# Side-chain swaps in a nanobody against a DUF3846 protein

A cysteine on a β-strand, with hydrophobic side chains and a cluster of acidic ones nearby, marked the binding site on the target, a DUF3846 domain-containing protein from Eubacteriales. Nothing here was measured: all structures and outcomes were computed.

Target sequence: MKDEKIKVLALLPMELPKEIELDNTLEAMQKFVDGNIECLTFYDSGSEVILVCNDEGKLLGLPLNRPLWDGADVLAGPGFLAGCDSEGNLTSLPQSAMDFYKEKFRAFIIEI

Starting nanobody: EVQLVESGGGLVQAGGSLRLSCAASGFTDGIKSMDWYRQAPGKQRVVVASIFSSHATMYSNSVKGRFTISRDNAKNTVYLQMNSLKPEDTAVYYCAARVRFDGGRYVVQYWGQGTQVTVSS

The two are predicted to dock like this:
Amino acid sequence: MKDEKIKVLALLPMELPKEIELDNTLEAMQKFVDGNIECLTFYDSGSEVILVCNDEGKLLGLPLNRPLWDGADVLAGPGFLAGCDSEGNLTSLPQSAMDFYKEKFRAFIIEI
Amino acid sequence: EVQLVESGGGLVQAGGSLRLSCAASGFTDGIKSMDWYRQAPGKQRVVVASIFSSHATMYSNSVKGRFTISRDNAKNTVYLQMNSLKPEDTAVYYCAARVRFDGGRYVVQYWGQGTQVTVSS
């Protein structure tokens, strides 16, 4: 067994996006999102990018994070963006996607 | 309604391989993930591999590099290929599916009945 770390873009409620390293394991990802995992796919950076987030974030009342798909949905609670290979394994987010989503997700939801 | 039936468990020597299957029926458009859990004697049931509707796969640290989860959509079947088996992998293995209802307002987790895997040294 080898511990593999991947570079991902962390999206936390009320925080700017941040590059972090994360162990590429279910345990680390469940801990990061604080619960059961959901995976959503984005293509707008020119490559396949996976948003990993809490499956029940809105149901659990987690803090709102960012609107998704121009407001068609909303991310609640912690999440992160990672790359994905042709076999479905999560990989480090390519630097071009990292830079793209840092800009795209600079704005976050402010709950009043 | 989703029904899950596991098969492929058994007794195998350490270093060996085994392939588990989970046949799903009653499939809906709302399946978020299909997962393999295991429960060793006296231990809590824990997830070891997951495959998501986005096709992403994830593994627990204890099985990463040895186990592979895959899906055959034509047969509505999820597999767990288990290689380089160790005595520590001995457990009842459960297939699970997480399904969304009511436009995603509710998530229900369905379980199979489990299949025993025993790895002897």

Numbering is sequential along each chain. At the start, the binder's CDR2 lay against that cysteine, target C39, and the hydrophobic residues near it. Binder K32 in CDR1 and R98 and R100 in CDR3 formed salt bridges with target E38, D55 and E56. Each variant was made from, and compared with, the best design so far, called the working design.

## H55D

The binder bearing H55D was predicted to stick to the target worse than the starting design. This CDR2 histidine had rested against target E48 and hydrogen-bonded to it. The variant could not be placed reliably, but an aspartate would plausibly repel that glutamate.

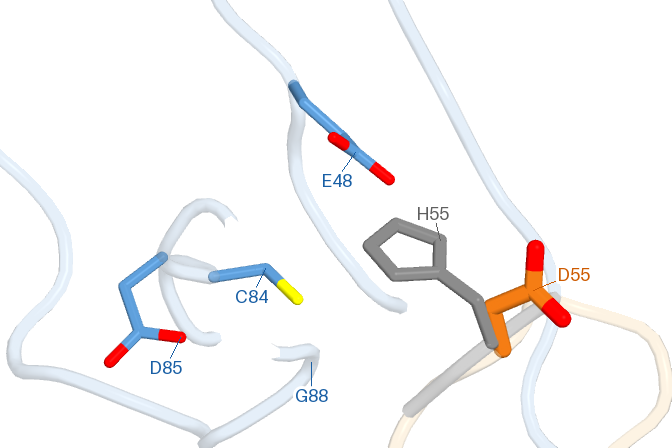
H55D near target E48 and D85, with the old side chain gray, the new one orange and target residues blue. These views use one predicted model apiece and draw its polar contacts as dashes; only those that persist from model to model count as bonds in the text.

## S54H

Relative to the working design, S54H made an equivalent binder in the prediction. The CDR2 serine had touched target C39, while histidine also reached L40 and hydrogen-bonded to T41. Binder A56 lost its contact with C39, perhaps offsetting the gain, and the swap was not kept.

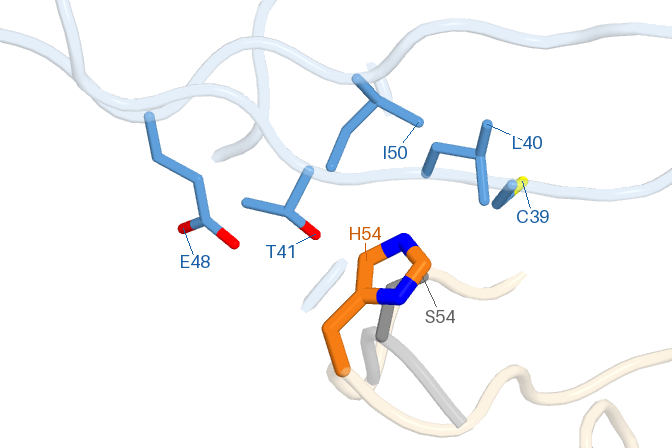
S54H beside target C39, L40 and T41.

## A56I

The A56I variant was predicted to bind the target better. Alanine at this CDR2 position had reached only target C39, whereas isoleucine also met I50, C84, G88 and L90. The larger side chain probably filled a hydrophobic hollow, and this variant became the working design.

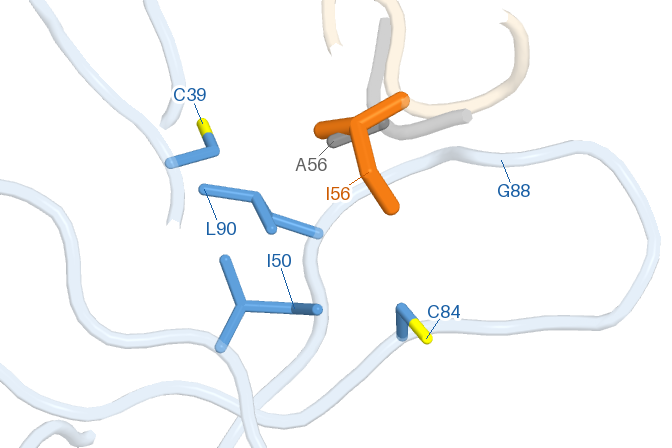
A56I among target C39, I50, C84, G88 and L90.

## M58W

With M58W, the binder was expected to stick far worse than the working design. This CDR2 methionine had nestled among target L26, M29, I37, V52 and L90. No dependable arrangement emerged for tryptophan, whose rigid double ring was probably too bulky for the pocket.

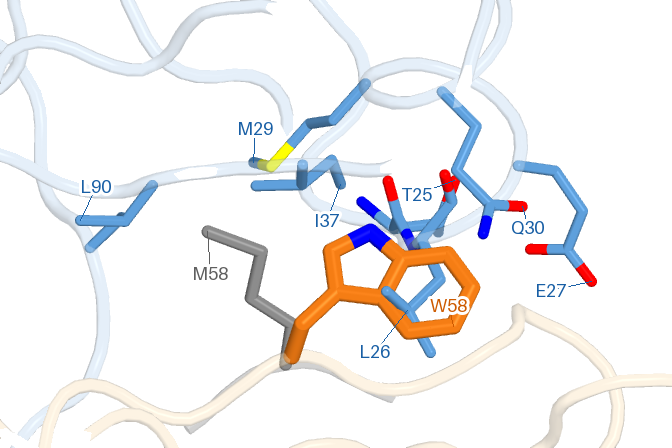
M58W laid onto the earlier design's pose, near target L26, M29, I37 and L90.

## I56L/T57A

Relative to the working design, I56L/T57A made a poorer predicted binder. Leucine kept target C39, I50 and L90 but lost C84 and G88, and binder M58 lost target V52. Alanine preserved position 57's backbone hydrogen bond to target G88. The lost packing suggested a poorer fit, although this pair alone could not assign the cost to either swap.

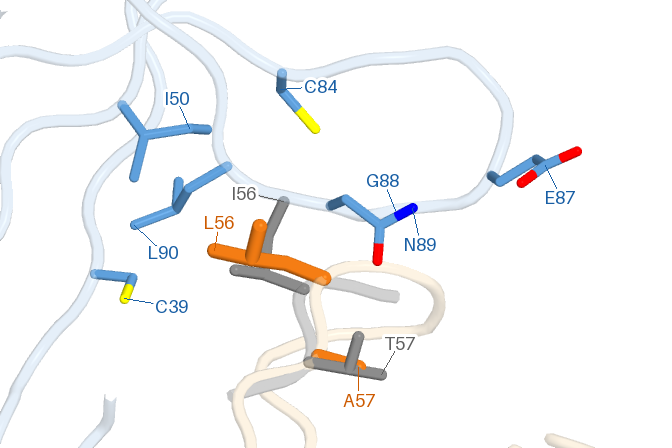
I56L/T57A near target C39, I50, C84, G88 and N89.

## S54T

The S54T variant bound about as well in the model. In the working design, serine 54 had no lasting contact with the target, while threonine touched target C39. That small addition apparently counted for little, and the serine stayed.

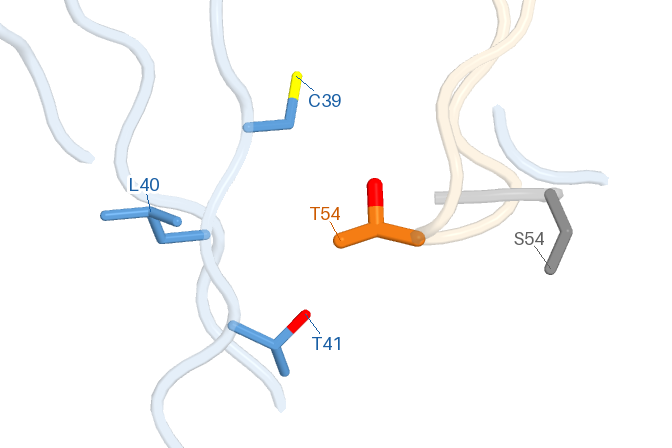
S54T near target C39, L40 and T41, with the old binder laid onto the new pose.

## F52V/Y59F

The binder bearing F52V/Y59F, both in CDR2, was predicted to stick about as well as the working design. Valine kept target C39 and traded I37 for E38, while position 59 retained its backbone hydrogen bond to target L26. Binder S53 gained a hydrogen bond to the backbone of target C39, and binder I56 lost target G88. These shifts may have balanced out, and neither swap was kept.

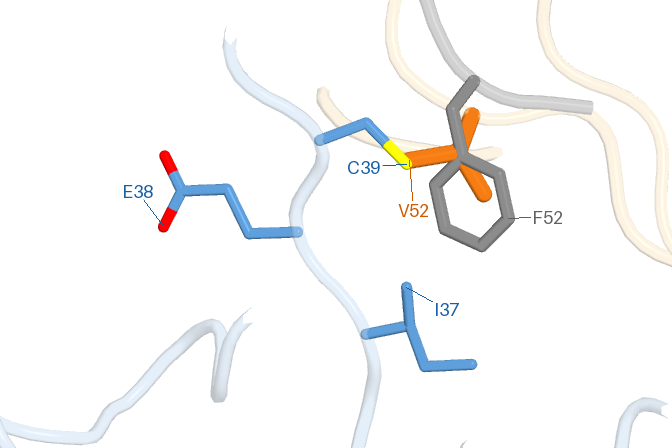
F52V beside target I37, E38 and C39.

## M58I

M58I left predicted binding about level with the working design. Isoleucine held target L26, M29 and L90 but no longer reached I37 or V52. The pocket seemed to tolerate a shorter aliphatic side chain, though methionine was retained.

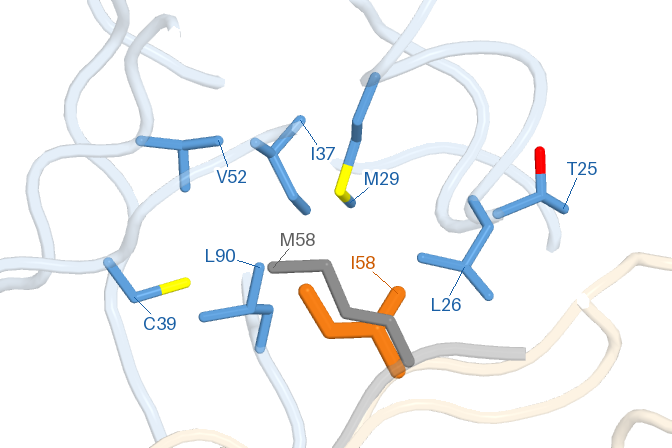
M58I among target L26, M29, I37, V52 and L90.

## M58F

The M58F variant was computed to bind worse. Phenylalanine kept most of methionine's partners, exchanging target V52 for C39. Elsewhere, binder F52 gained target E38 and binder K64 gained target K2. The contacts alone did not explain the decline, but a flat, rigid ring may have suited the pocket less than an aliphatic chain.

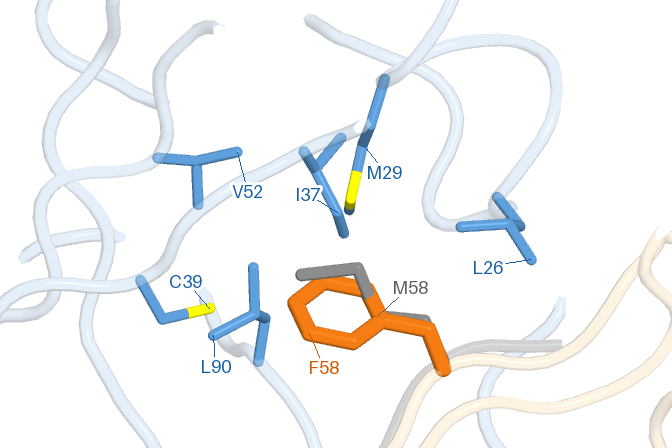
M58F among target L26, M29, I37, C39 and L90.

## Y59F

Carrying Y59F alone, the binder was expected to stick about as well as the working design. Its hydrogen bond to target L26 ran from backbone to backbone, so it survived removal of the tyrosine hydroxyl. The swap was not carried forward.

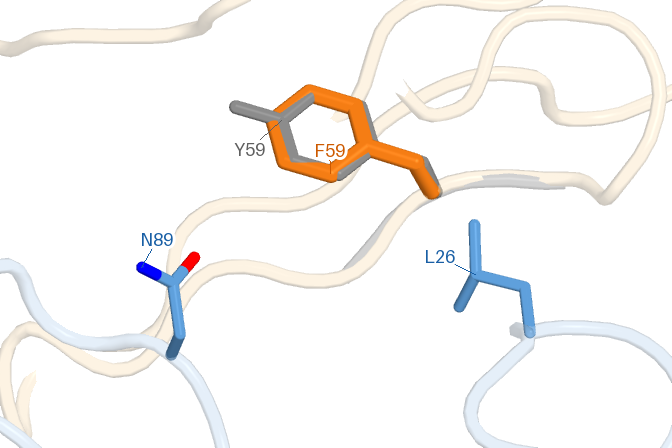
Y59F near target L26 and N89.

## T57S/M58W

Relative to the working design, T57S/M58W made a far poorer predicted binder. Binder T57 had shared a backbone hydrogen bond with target G88, and M58 had occupied the hydrophobic pocket, but the variant found no reliable position. Tryptophan alone had already produced a large drop, so it was the likely cause here.

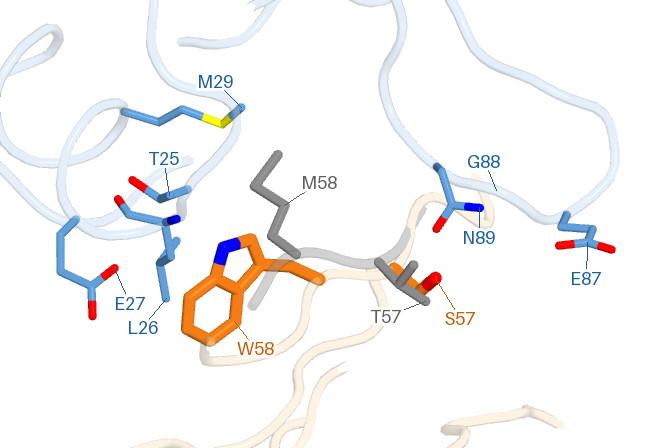
T57S/M58W near target L26, M29, G88 and N89.

## M58H

The M58H variant was predicted to bind far worse. Its placement was too uncertain for new contacts to be read. Histidine is smaller than tryptophan, so bulk was probably not the whole problem: a polar ring would be a poor partner for target L26, M29, I37, V52 and L90.

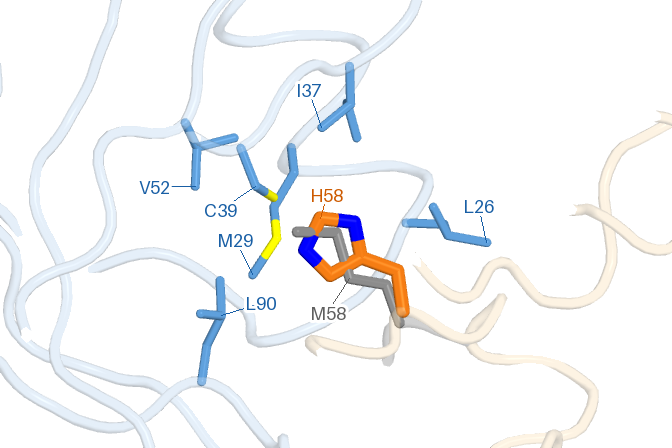
M58H laid onto the earlier design's pose, among target L26, M29, I37, V52 and L90.

## Y59E

The binder bearing Y59E stuck worse than the working design in the model. Glutamate kept the backbone bond to target L26 and even added a salt bridge to target K2, so the contacts did not account for the loss. Since phenylalanine had been tolerated, losing the ring or adding a negative charge against an acidic target may have mattered.

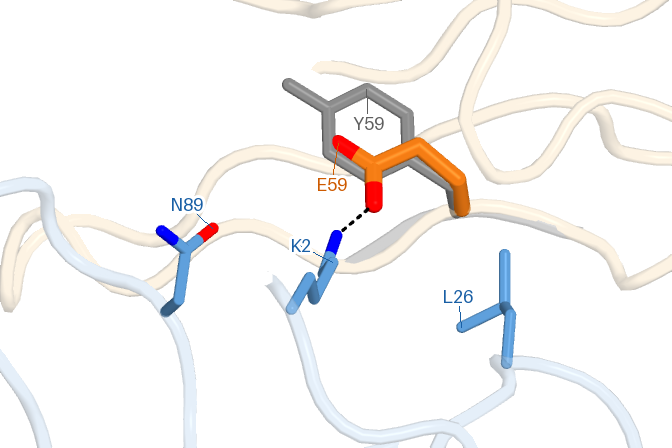
Y59E near target K2, L26 and N89.

## S50P

Compared with the working design, S50P weakened predicted binding. This CDR2 serine had only grazed target L26, and proline sat more fully against it. Binder R100 gained a salt bridge with target D55, while binder K32 lost its packing against target E38. Proline restricts the backbone and lacks an amide hydrogen, which may have unsettled the start of CDR2.

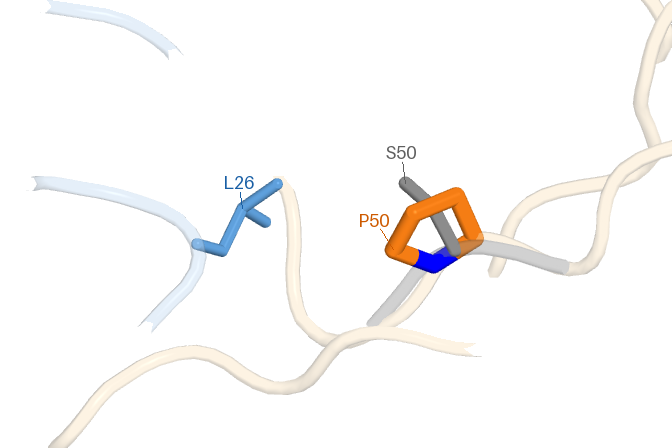
S50P beside target L26.

## K32N/S50Y

The K32N/S50Y variant was expected to bind worse. Asparagine replaced lysine's salt bridge to target E38 with a hydrogen bond, while tyrosine lay against target L26, N36 and I37 and hydrogen-bonded to N36.

Other contacts appeared, including a salt bridge from binder R100 to target D73. However, binder V47 and Y59 lost their hold on target L26, and binder M58 lost target V52. The interface seemed to have shifted unfavorably, and neither swap could be singled out.

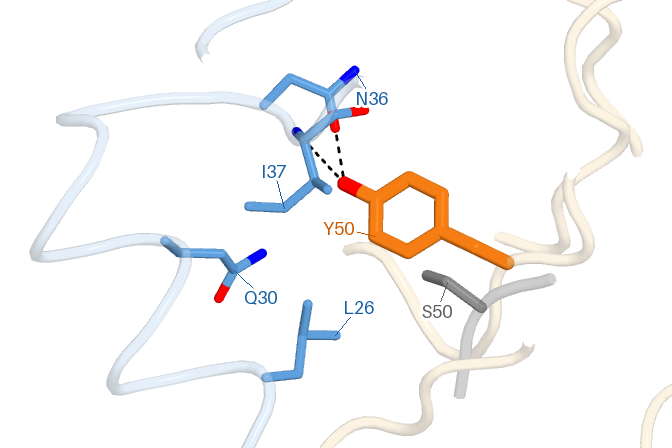
S50Y near target L26, Q30, N36 and I37.

## S54T/V107I

The binder bearing S54T/V107I was predicted to stick better than the working design. Threonine only brushed target C39 and T41. In CDR3, valine had scarcely reached target D55, whereas isoleucine rested against target D55, E56 and L59. Because S54T alone had made little difference, the longer reach at 107 probably supplied the gain. Both swaps entered the working design.

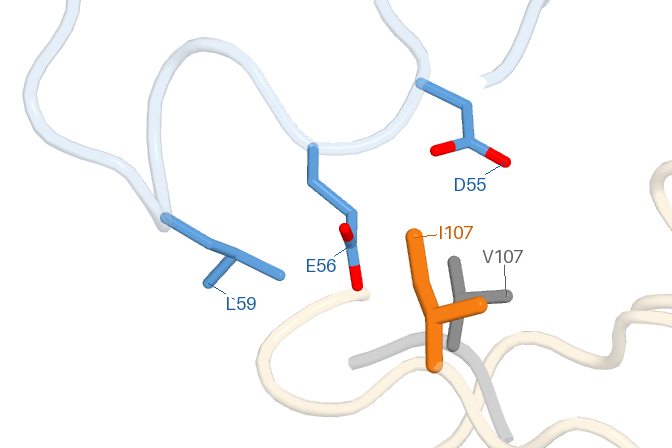
V107I beside target D55, E56 and L59.

## Y106P

Relative to this new working design, Y106P made a better predicted binder. The CDR3 tyrosine had made no persistent contact, while proline met the helical target residue L59, taking that contact over from binder I107. Binder R100 gained a hydrogen bond to the backbone of target D55, although binder K32 stopped packing against target E38. Proline may have steadied the loop in a useful shape, and it was kept.

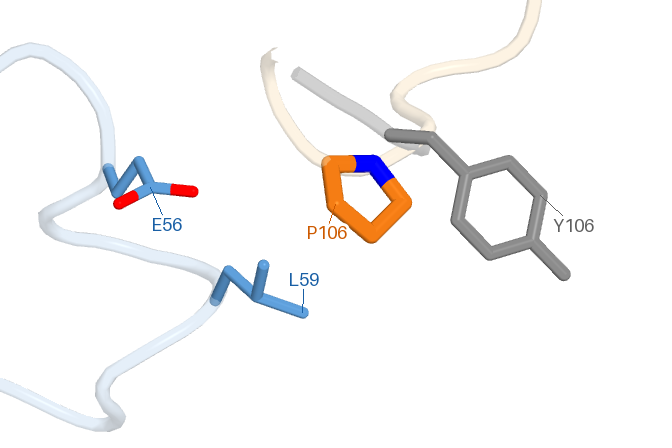
Y106P beside target E56 and L59.

## I56L

The I56L variant was computed to bind worse. Leucine kept target C39, I50, G88 and L90 but lost C84, and binder M58 lost target V52. Both losses had also accompanied I56L/T57A, suggesting that the hollow preferred isoleucine's branching to an isomer of the same size. Isoleucine stayed.

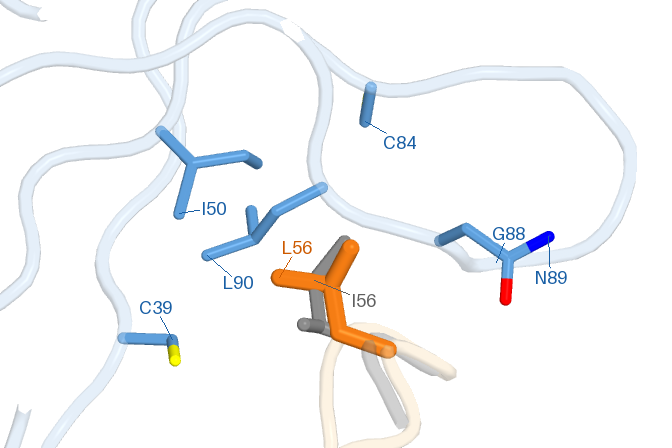
I56L among target C39, I50, C84, G88 and L90.

## The final design: S54T/A56I/Y106P/V107I

The best design overall was predicted to bind far better than the starting nanobody, and its interface was modelled with confidence.

Final sequence: EVQLVESGGGLVQAGGSLRLSCAASGFTDGIKSMDWYRQAPGKQRVVVASIFSTHITMYSNSVKGRFTISRDNAKNTVYLQMNSLKPEDTAVYYCAARVRFDGGRPIVQYWGQGTQVTVSS

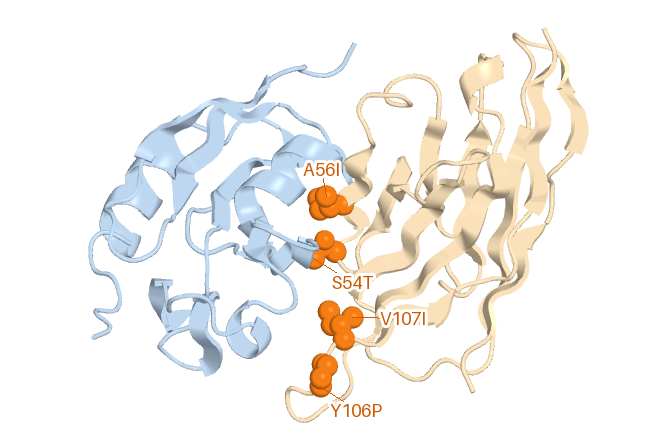
The whole final complex, with the target pale blue, the binder pale orange and the side chains that differ from the start as orange spheres.

## What this target wants from a binder

The predictions favored a hydrophobic core carried by binder positions 56 and 58. Position 56 did best with isoleucine, which reached target C39, I50, C84 and L90. Position 58 called for an aliphatic side chain, methionine or isoleucine, against target L26, M29 and L90. Backbone hydrogen bonds from binder 57 and 59 flanked this core, with either tyrosine or phenylalanine suiting 59, while 52 and 54 tolerated the swaps tried.

In CDR3, the favored design kept R98 and R100 against target D55 and E38, and added proline at 106 and isoleucine at 107 to cover target D55, E56 and L59.

The predictions argued against rings at binder position 58, especially tryptophan and histidine, and against leucine at 56, acidic residues at 55 or 59, proline at 50 and the K32N/S50Y pair. Throughout, shape and chemical fit appeared to matter more than simply adding contacts.